Target, an HPt domain-containing protein from Clostridiaceae (possibly one domain of it): METVSCRYDIEGLAKDMEVDLTTISTLYSEYFLEMKENIYKSETLCAKEDYASLERIIHNIKGTSISLNIKDIYYTSLSLDNQLKNNKCEQATCGINTINELFNEAEKDIKEFFHQNGIEL

Starting nanobody (VHH), numbered sequentially along the chain: QVQLQESGGGLVQPGGSLRLSCAASGDISSSLGNGWYRQSPGKQRELVATIFRSGYTYHVYSVKGRFTISRENAKNAWYLQMNSLKPEDTGVYYCHALFLDRSASWGQGTQVTVSS

Here is the predicted structure of the unmutated complex.
């Protein structure tokens, strides 16, 4: 079994929150469910050109991602959120696709980290 | 250093309700997360609910549908509405905040007792 180096500092966040890995894992599980729903909604809203509603979803992704120290998704969603706020919507599909790709990799890495610590998500 | 103070605990019968409040001594509008934890006798402290910076809320399965976390940034406060209380909800409830600089604060705890 190979050791997986997680891109996200989950142990540091748990230390900062003064909680154990089991406790913080429940926040990541909820994040996964929320992200799957938000990515689906984002794709739908983008197809409808409902950029006001899309901006609210991207804003939520931004906030929850930084709260869980998922910085690559945070920075991508920050950039997209700013574009949407300034009515620069031509890159919205690319931005959503990038967030989806980052999320798929984040979910894999985070689940492997917890698995190596005896926690199944 | 932001200080937190809980209020609203007490003794209640099964099926009853309580509302916990957490007052912060400083601005919470940019906190990364505001939460409630509880500790039952002989057990580890466990997460009950958290509200993220975005306003999204999470509740552990055992309290879903019964407890509701909410936040009032203008009052530097957040709350836990606890309905349909059960004896297993008995414990000391602590509020918790994680701030943008990664510092954390805990309240001193408030006792909740659910007993007939």

The site is mostly helical. It combines the target's nonpolar L13, M17, L27, I66 and L68, acidic D16, E30 and E34, and small or polar T23, T26, N60, G63, T64 and S67. Loops add E18, V19 and N69.

All structures and effects on binding come from computation, and none is measured experimentally. Each candidate is built on and compared with the best design so far, called the reference. The first reference is the starting nanobody, which has no reliable placement on the target.

## Candidate 1: R102L

R102L in CDR3 is predicted to impair binding. A long cationic side chain becomes a hydrophobic one, but neither design docks reliably, so no contact explains the result. The reference stays.

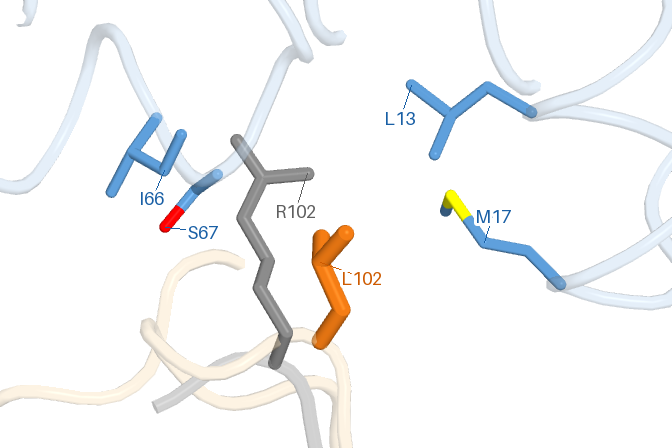
R102L near target L13, M17, I66 and S67, with the old binder laid onto the new pose, the old side chain gray, the new one orange and target residues blue. In every panel, a dashed line is a polar contact in that particular model; some don't hold up in repeat predictions, and the text doesn't count them.

## Candidate 2: L98Q

With L98Q in CDR3, predicted affinity decreases. Glutamine puts a polar amide in place of leucine's nonpolar branch. The binding mode remains uncertain, and the change is dropped.

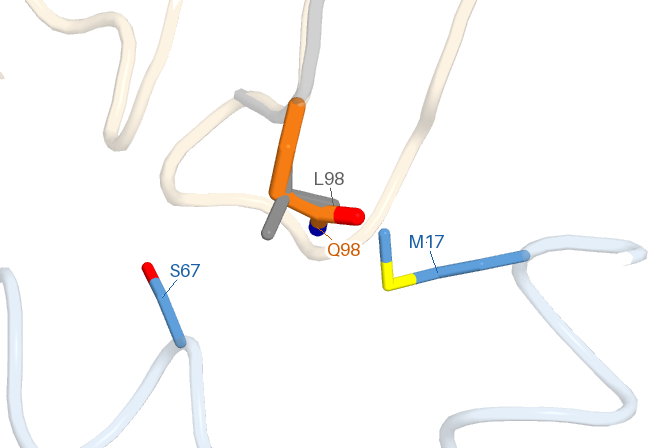
L98Q near target M17 and S67, with the old binder laid onto the new pose.

## Candidate 3: L32M and Y58D

Together, L32M in CDR1 and Y58D in CDR2 are predicted to diminish binding. One makes a hydrophobic side chain more flexible, and the other trades a ring for a short acid. Their effects cannot be separated or traced to dependable contacts. Neither is kept.

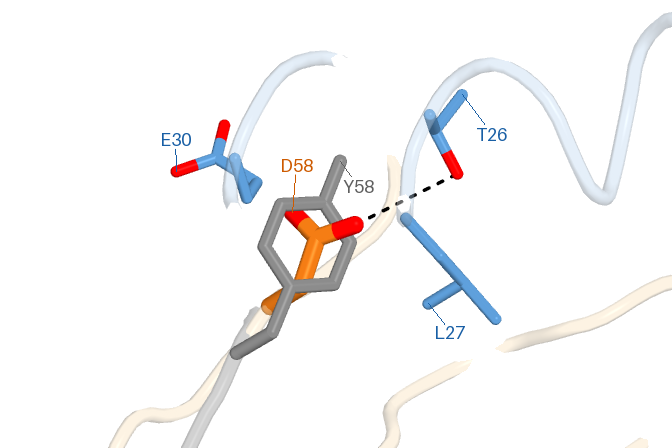
Y58D with target T26, L27 and E30.

## Candidate 4: L98D

Predicted affinity decreases with L98D. Like glutamine, aspartate does worse than leucine at this CDR3 position, which may reflect a preference for a nonpolar side chain, though the docking is too uncertain to show it. Leucine stays.

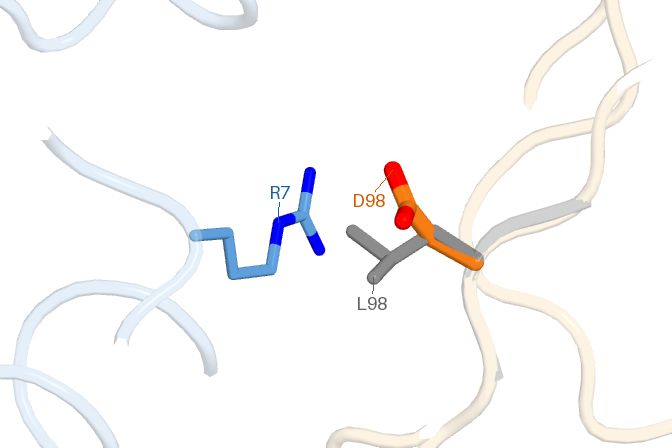
L98D near target R7, with the old binder laid onto the new pose.

## Candidate 5: F52N

F52N in CDR2 is predicted to impair binding. The small amide offers much less nonpolar surface than the ring, but without a settled pose the cause is unknown. The reference is unchanged.

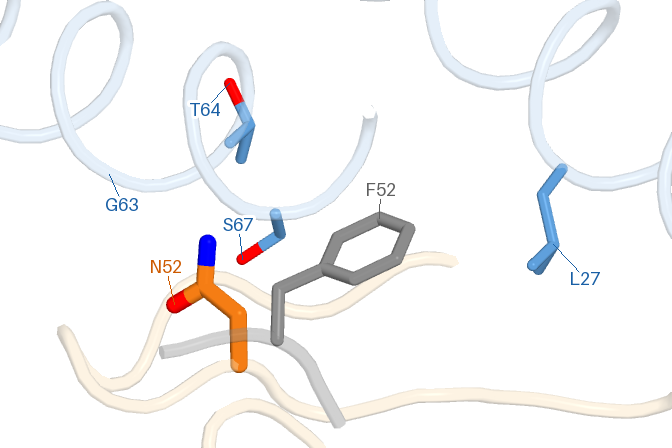
F52N with target L27, G63, T64 and S67.

## Candidate 6: R102Q

For R102Q, predicted affinity decreases. Glutamine keeps this CDR3 position polar but, like leucine, removes its positive charge. That shared loss may matter, although no partner on the target can be assigned. The change is discarded.

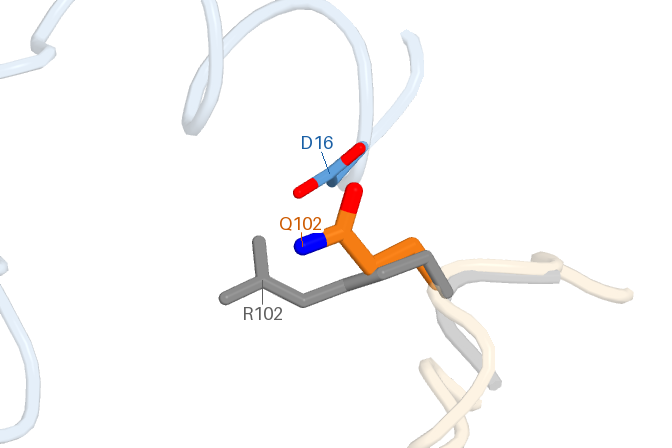
R102Q near target D16, with the old binder laid onto the new pose.

## Candidate 7: Y58E

Y58E alone is predicted to diminish binding. A flexible acid replaces the CDR2 tyrosine, and the nanobody still lacks a defined position that could explain the effect. Tyrosine is retained.

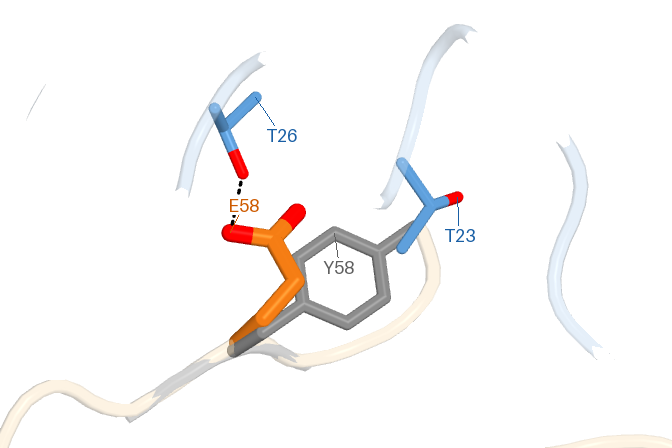
Y58E near target T23 and T26, with the old binder laid onto the new pose.

## Candidate 8: Y58N

With Y58N, predicted affinity decreases. Asparagine is neutral, so added negative charge cannot account for every result here. Loss of the ring is the common feature, though the placement remains unresolved. The starting nanobody is still the reference.

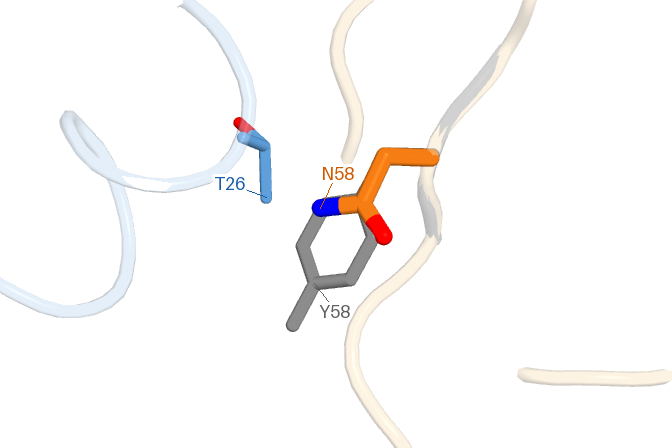
Y58N near target T26, with the old binder laid onto the new pose.

## Candidate 9: Y56M

Y56M in CDR2 is predicted to improve binding. The tyrosine design has no trustworthy contacts, whereas the methionine rests against target E34 and T64 in a defined pose. Its slim, flexible chain may fit along the carbon atoms of these polar residues more easily than a rigid ring. This candidate becomes the reference.

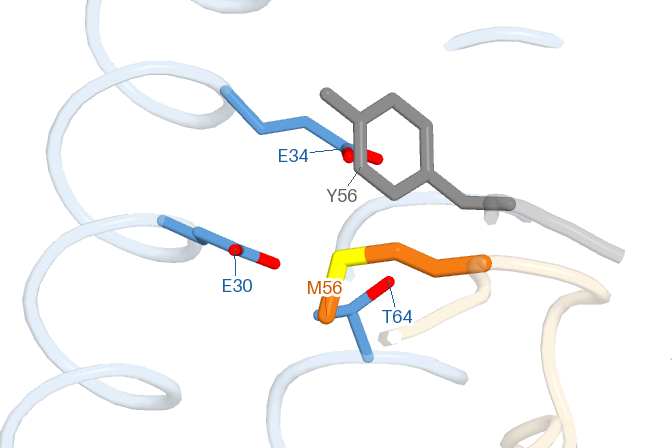
Y56M with target E30, E34 and T64.

## Candidate 10: R53L and R102K

R53L in CDR2 combined with R102K in CDR3 is predicted to boost binding greatly. Position 53 keeps its backbone hydrogen bond to target S67, and the leucine adds packing against G63. Glycine leaves the helix surface exposed, which plausibly suits a nonpolar neighbor.

Binder R102 forms salt bridges with target D9 and D16, lies against D16 and hydrogen-bonds to the G12 backbone. K102 exchanges these for a hydrogen bond to N69. The design thus gains despite losing salt bridges, but this comparison cannot apportion the credit. Both changes are carried forward.

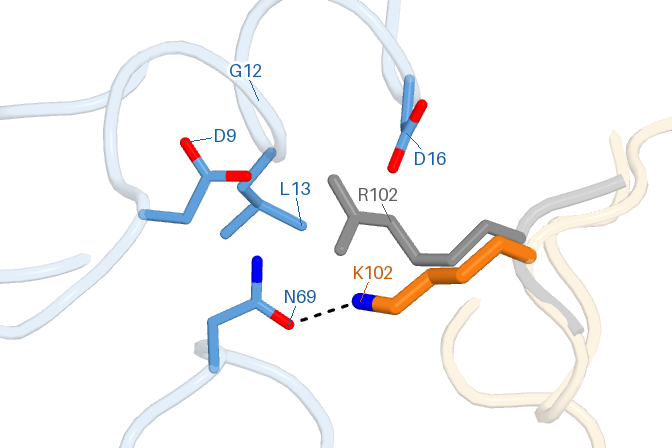
R102K with target D9, G12, L13, D16 and N69.

## Candidate 11: G33F

Predicted affinity increases sharply with G33F in CDR1. Glycine makes no lasting contact, while phenylalanine reaches target L13, M17, L27 and S67. Binder F52 also gains contact with T64. The ring probably fills vacant space over a largely hydrophobic patch and shields it from water. The change joins the reference.

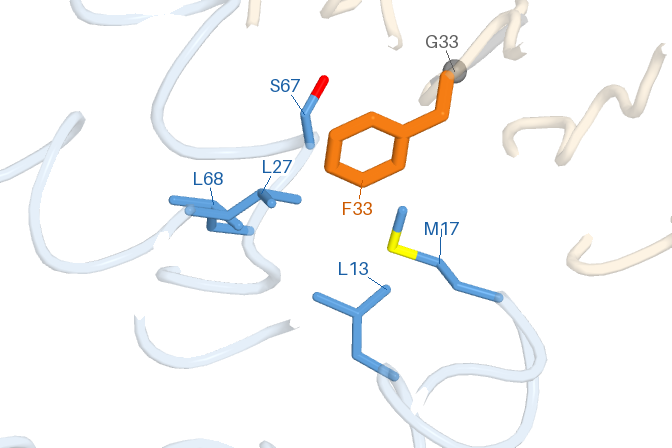
G33F with target L13, M17, L27, S67 and L68.

## Candidate 12: L32F and F52E

The pair L32F and F52E is predicted to impair binding. In CDR1, F32 still lies against target I66 and S67 but lacks the backbone hydrogen bond that L32 makes to S67. In CDR2, E52 keeps T64 and S67 and hydrogen-bonds to the latter, yet loses the phenylalanine's contacts with L27 and L68.

Nearby, binder L53 loses its hold on G63 and S67. Binder S54 trades packing on N60 for hydrogen bonds to the N60 and T64 backbone, and L47 gains V19. The new interactions apparently do not repay the losses, though neither change can be blamed alone. Both are dropped.

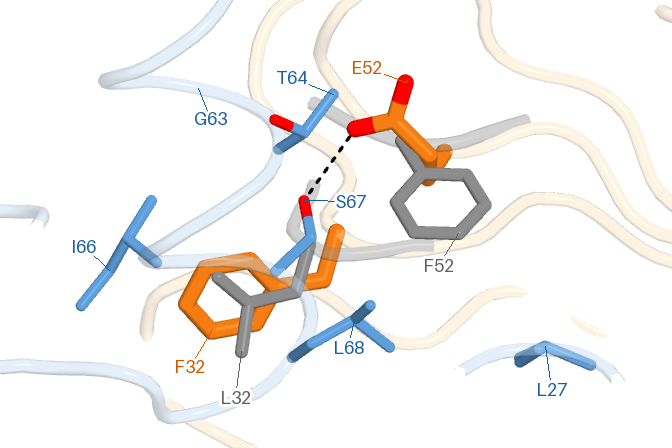
F52E and L32F with target L27, G63, T64, I66, S67 and L68.

## Candidate 13: F52P and L98Q

With F52P and L98Q together, predicted affinity decreases. Proline only grazes target T64 and S67 and does not reach L27 or L68, while Q98 lies against D16 as leucine does. Binder F33 picks up L68, and S54 exchanges its packing on N60, G63 and T64 for hydrogen bonds to the H59 and G63 backbone.

Losing the ring is a plausible cause, consistent with the other replacements at 52, but L98Q is also unfavorable alone in the starting design. The reference stands.

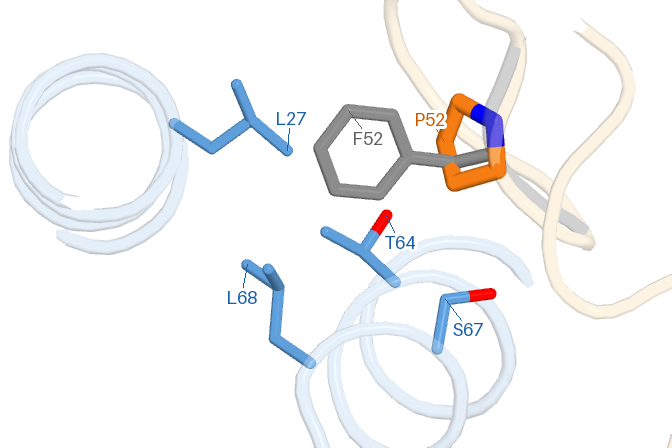
F52P with target L27, T64, S67 and L68.

## Candidate 14: F33K

F33K is predicted to diminish binding severely. Lysine still touches target L13 and M17 but gives up L27 and S67. Other binder contacts go too: L32 packing with S67, Y37 with V19 and F52 with T64. A new salt bridge from K102 to target D16 does not compensate. Taken with the glycine result, this suggests that the patch needs broad nonpolar coverage, which a narrow, charged chain cannot supply. F33 stays.

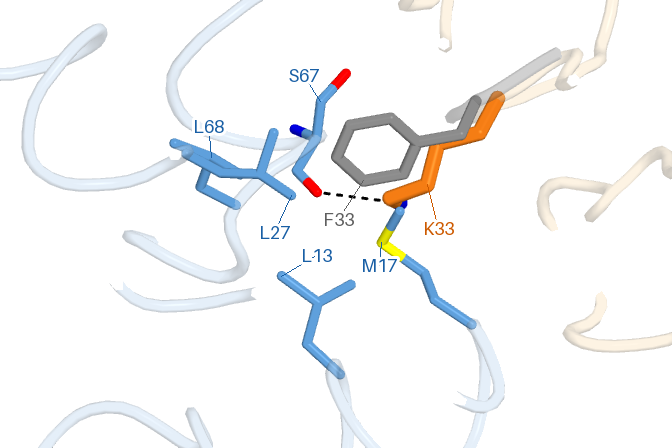
F33K with target L13, M17, L27, S67 and L68.

## Candidate 15: K102R

K102R leaves predicted affinity essentially unchanged. In the current reference, the lysine only brushes target D16 and N69. Arginine forms a salt bridge with D16, hydrogen-bonds to the G12 backbone and leans on L13, perhaps paying for these in lost hydration and flexibility. The tie hints that R53L drives the gain in candidate 10, although F33 is absent there. Lysine is kept.

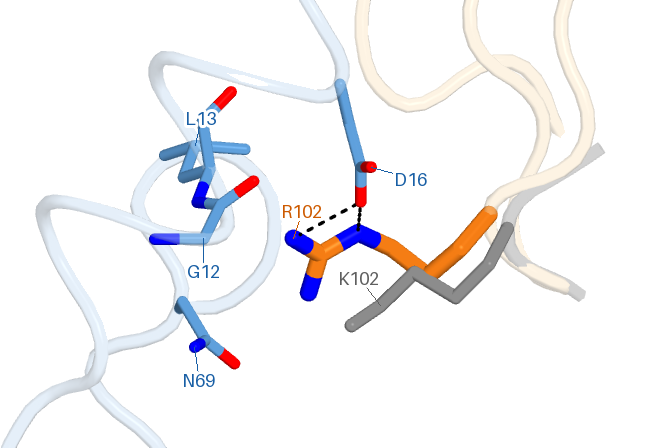
K102R with target G12, L13, D16 and N69.

## Candidate 16: Y58R and L98T

Predicted affinity decreases steeply with Y58R and L98T. Binder Y58 lies across target T26, L27 and E30 and hydrogen-bonds to T26. Arginine keeps L27 and E30 and adds a salt bridge to E30, but loses T26 entirely. The shorter T98 scarcely reaches D16.

Binder F33 also loses L27 and S67, and Y37 loses V19, while K102 gains a salt bridge to D16. Looser packing probably outweighs the new charge pairs, with each change's share unknown. Neither is adopted.

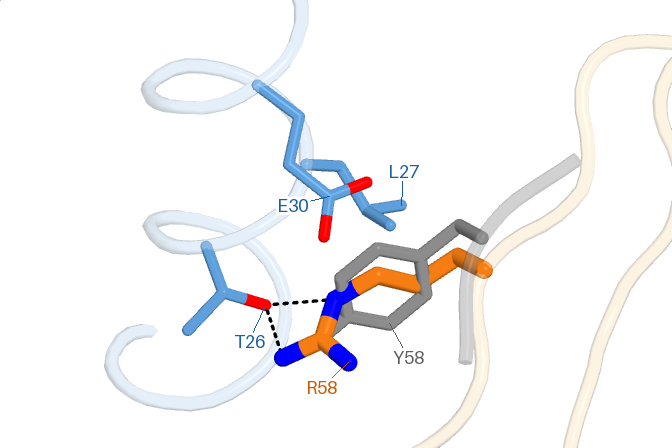
Y58R with target T26, L27 and E30.

## What the predictions favor

The best design is candidate 11, carrying G33F, R53L, Y56M and R102K. Its modelled interface is well defined, and its predicted affinity is far above that of the start.

Its sequence: QVQLQESGGGLVQPGGSLRLSCAASGDISSSLFNGWYRQSPGKQRELVATIFLSGMTYHVYSVKGRFTISRENAKNAWYLQMNSLKPEDTGVYYCHALFLDKSASWGQGTQVTVSS

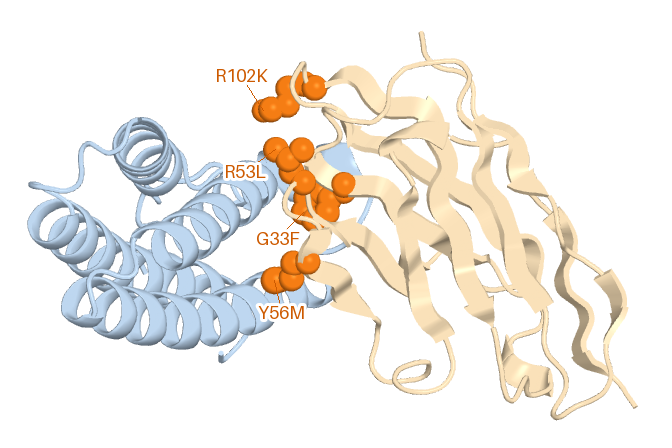
The whole final complex, with the target pale blue, the binder pale orange and side chains that differ from the start as orange spheres.

The predictions favor a large nonpolar center. Binder F33 covers target L13, M17, L27 and S67, with the clearest single-change support, and F52 extends the coverage to T64 and L68. Around them, L32 and L53 lie against I66 and G63 respectively, and both hydrogen-bond to S67 through backbone.

Along the polar margin, the favored residues are flexible methionine at 56 against target E30, E34 and T64, tyrosine at 58 for packing and a hydrogen bond to T26, and leucine at 98 against D16. Position 102 accepts lysine or arginine, while the neutral residues tried in the starting design fare worse.

Other binder contacts are modelled but untested by substitution. S54 hydrogen-bonds to target T64. In the framework, Y37 meets V19 and the M17 backbone, L47 meets T23, and R45 and W106 engage E18.

The predictions argue against glycine or lysine at 33, giving up the rings at 52 and 58, and polar replacements at 98, although some of that evidence comes from paired changes or uncertain poses. Despite the acidic residues on this target, extra salt bridges do not make up for lost packing in these models.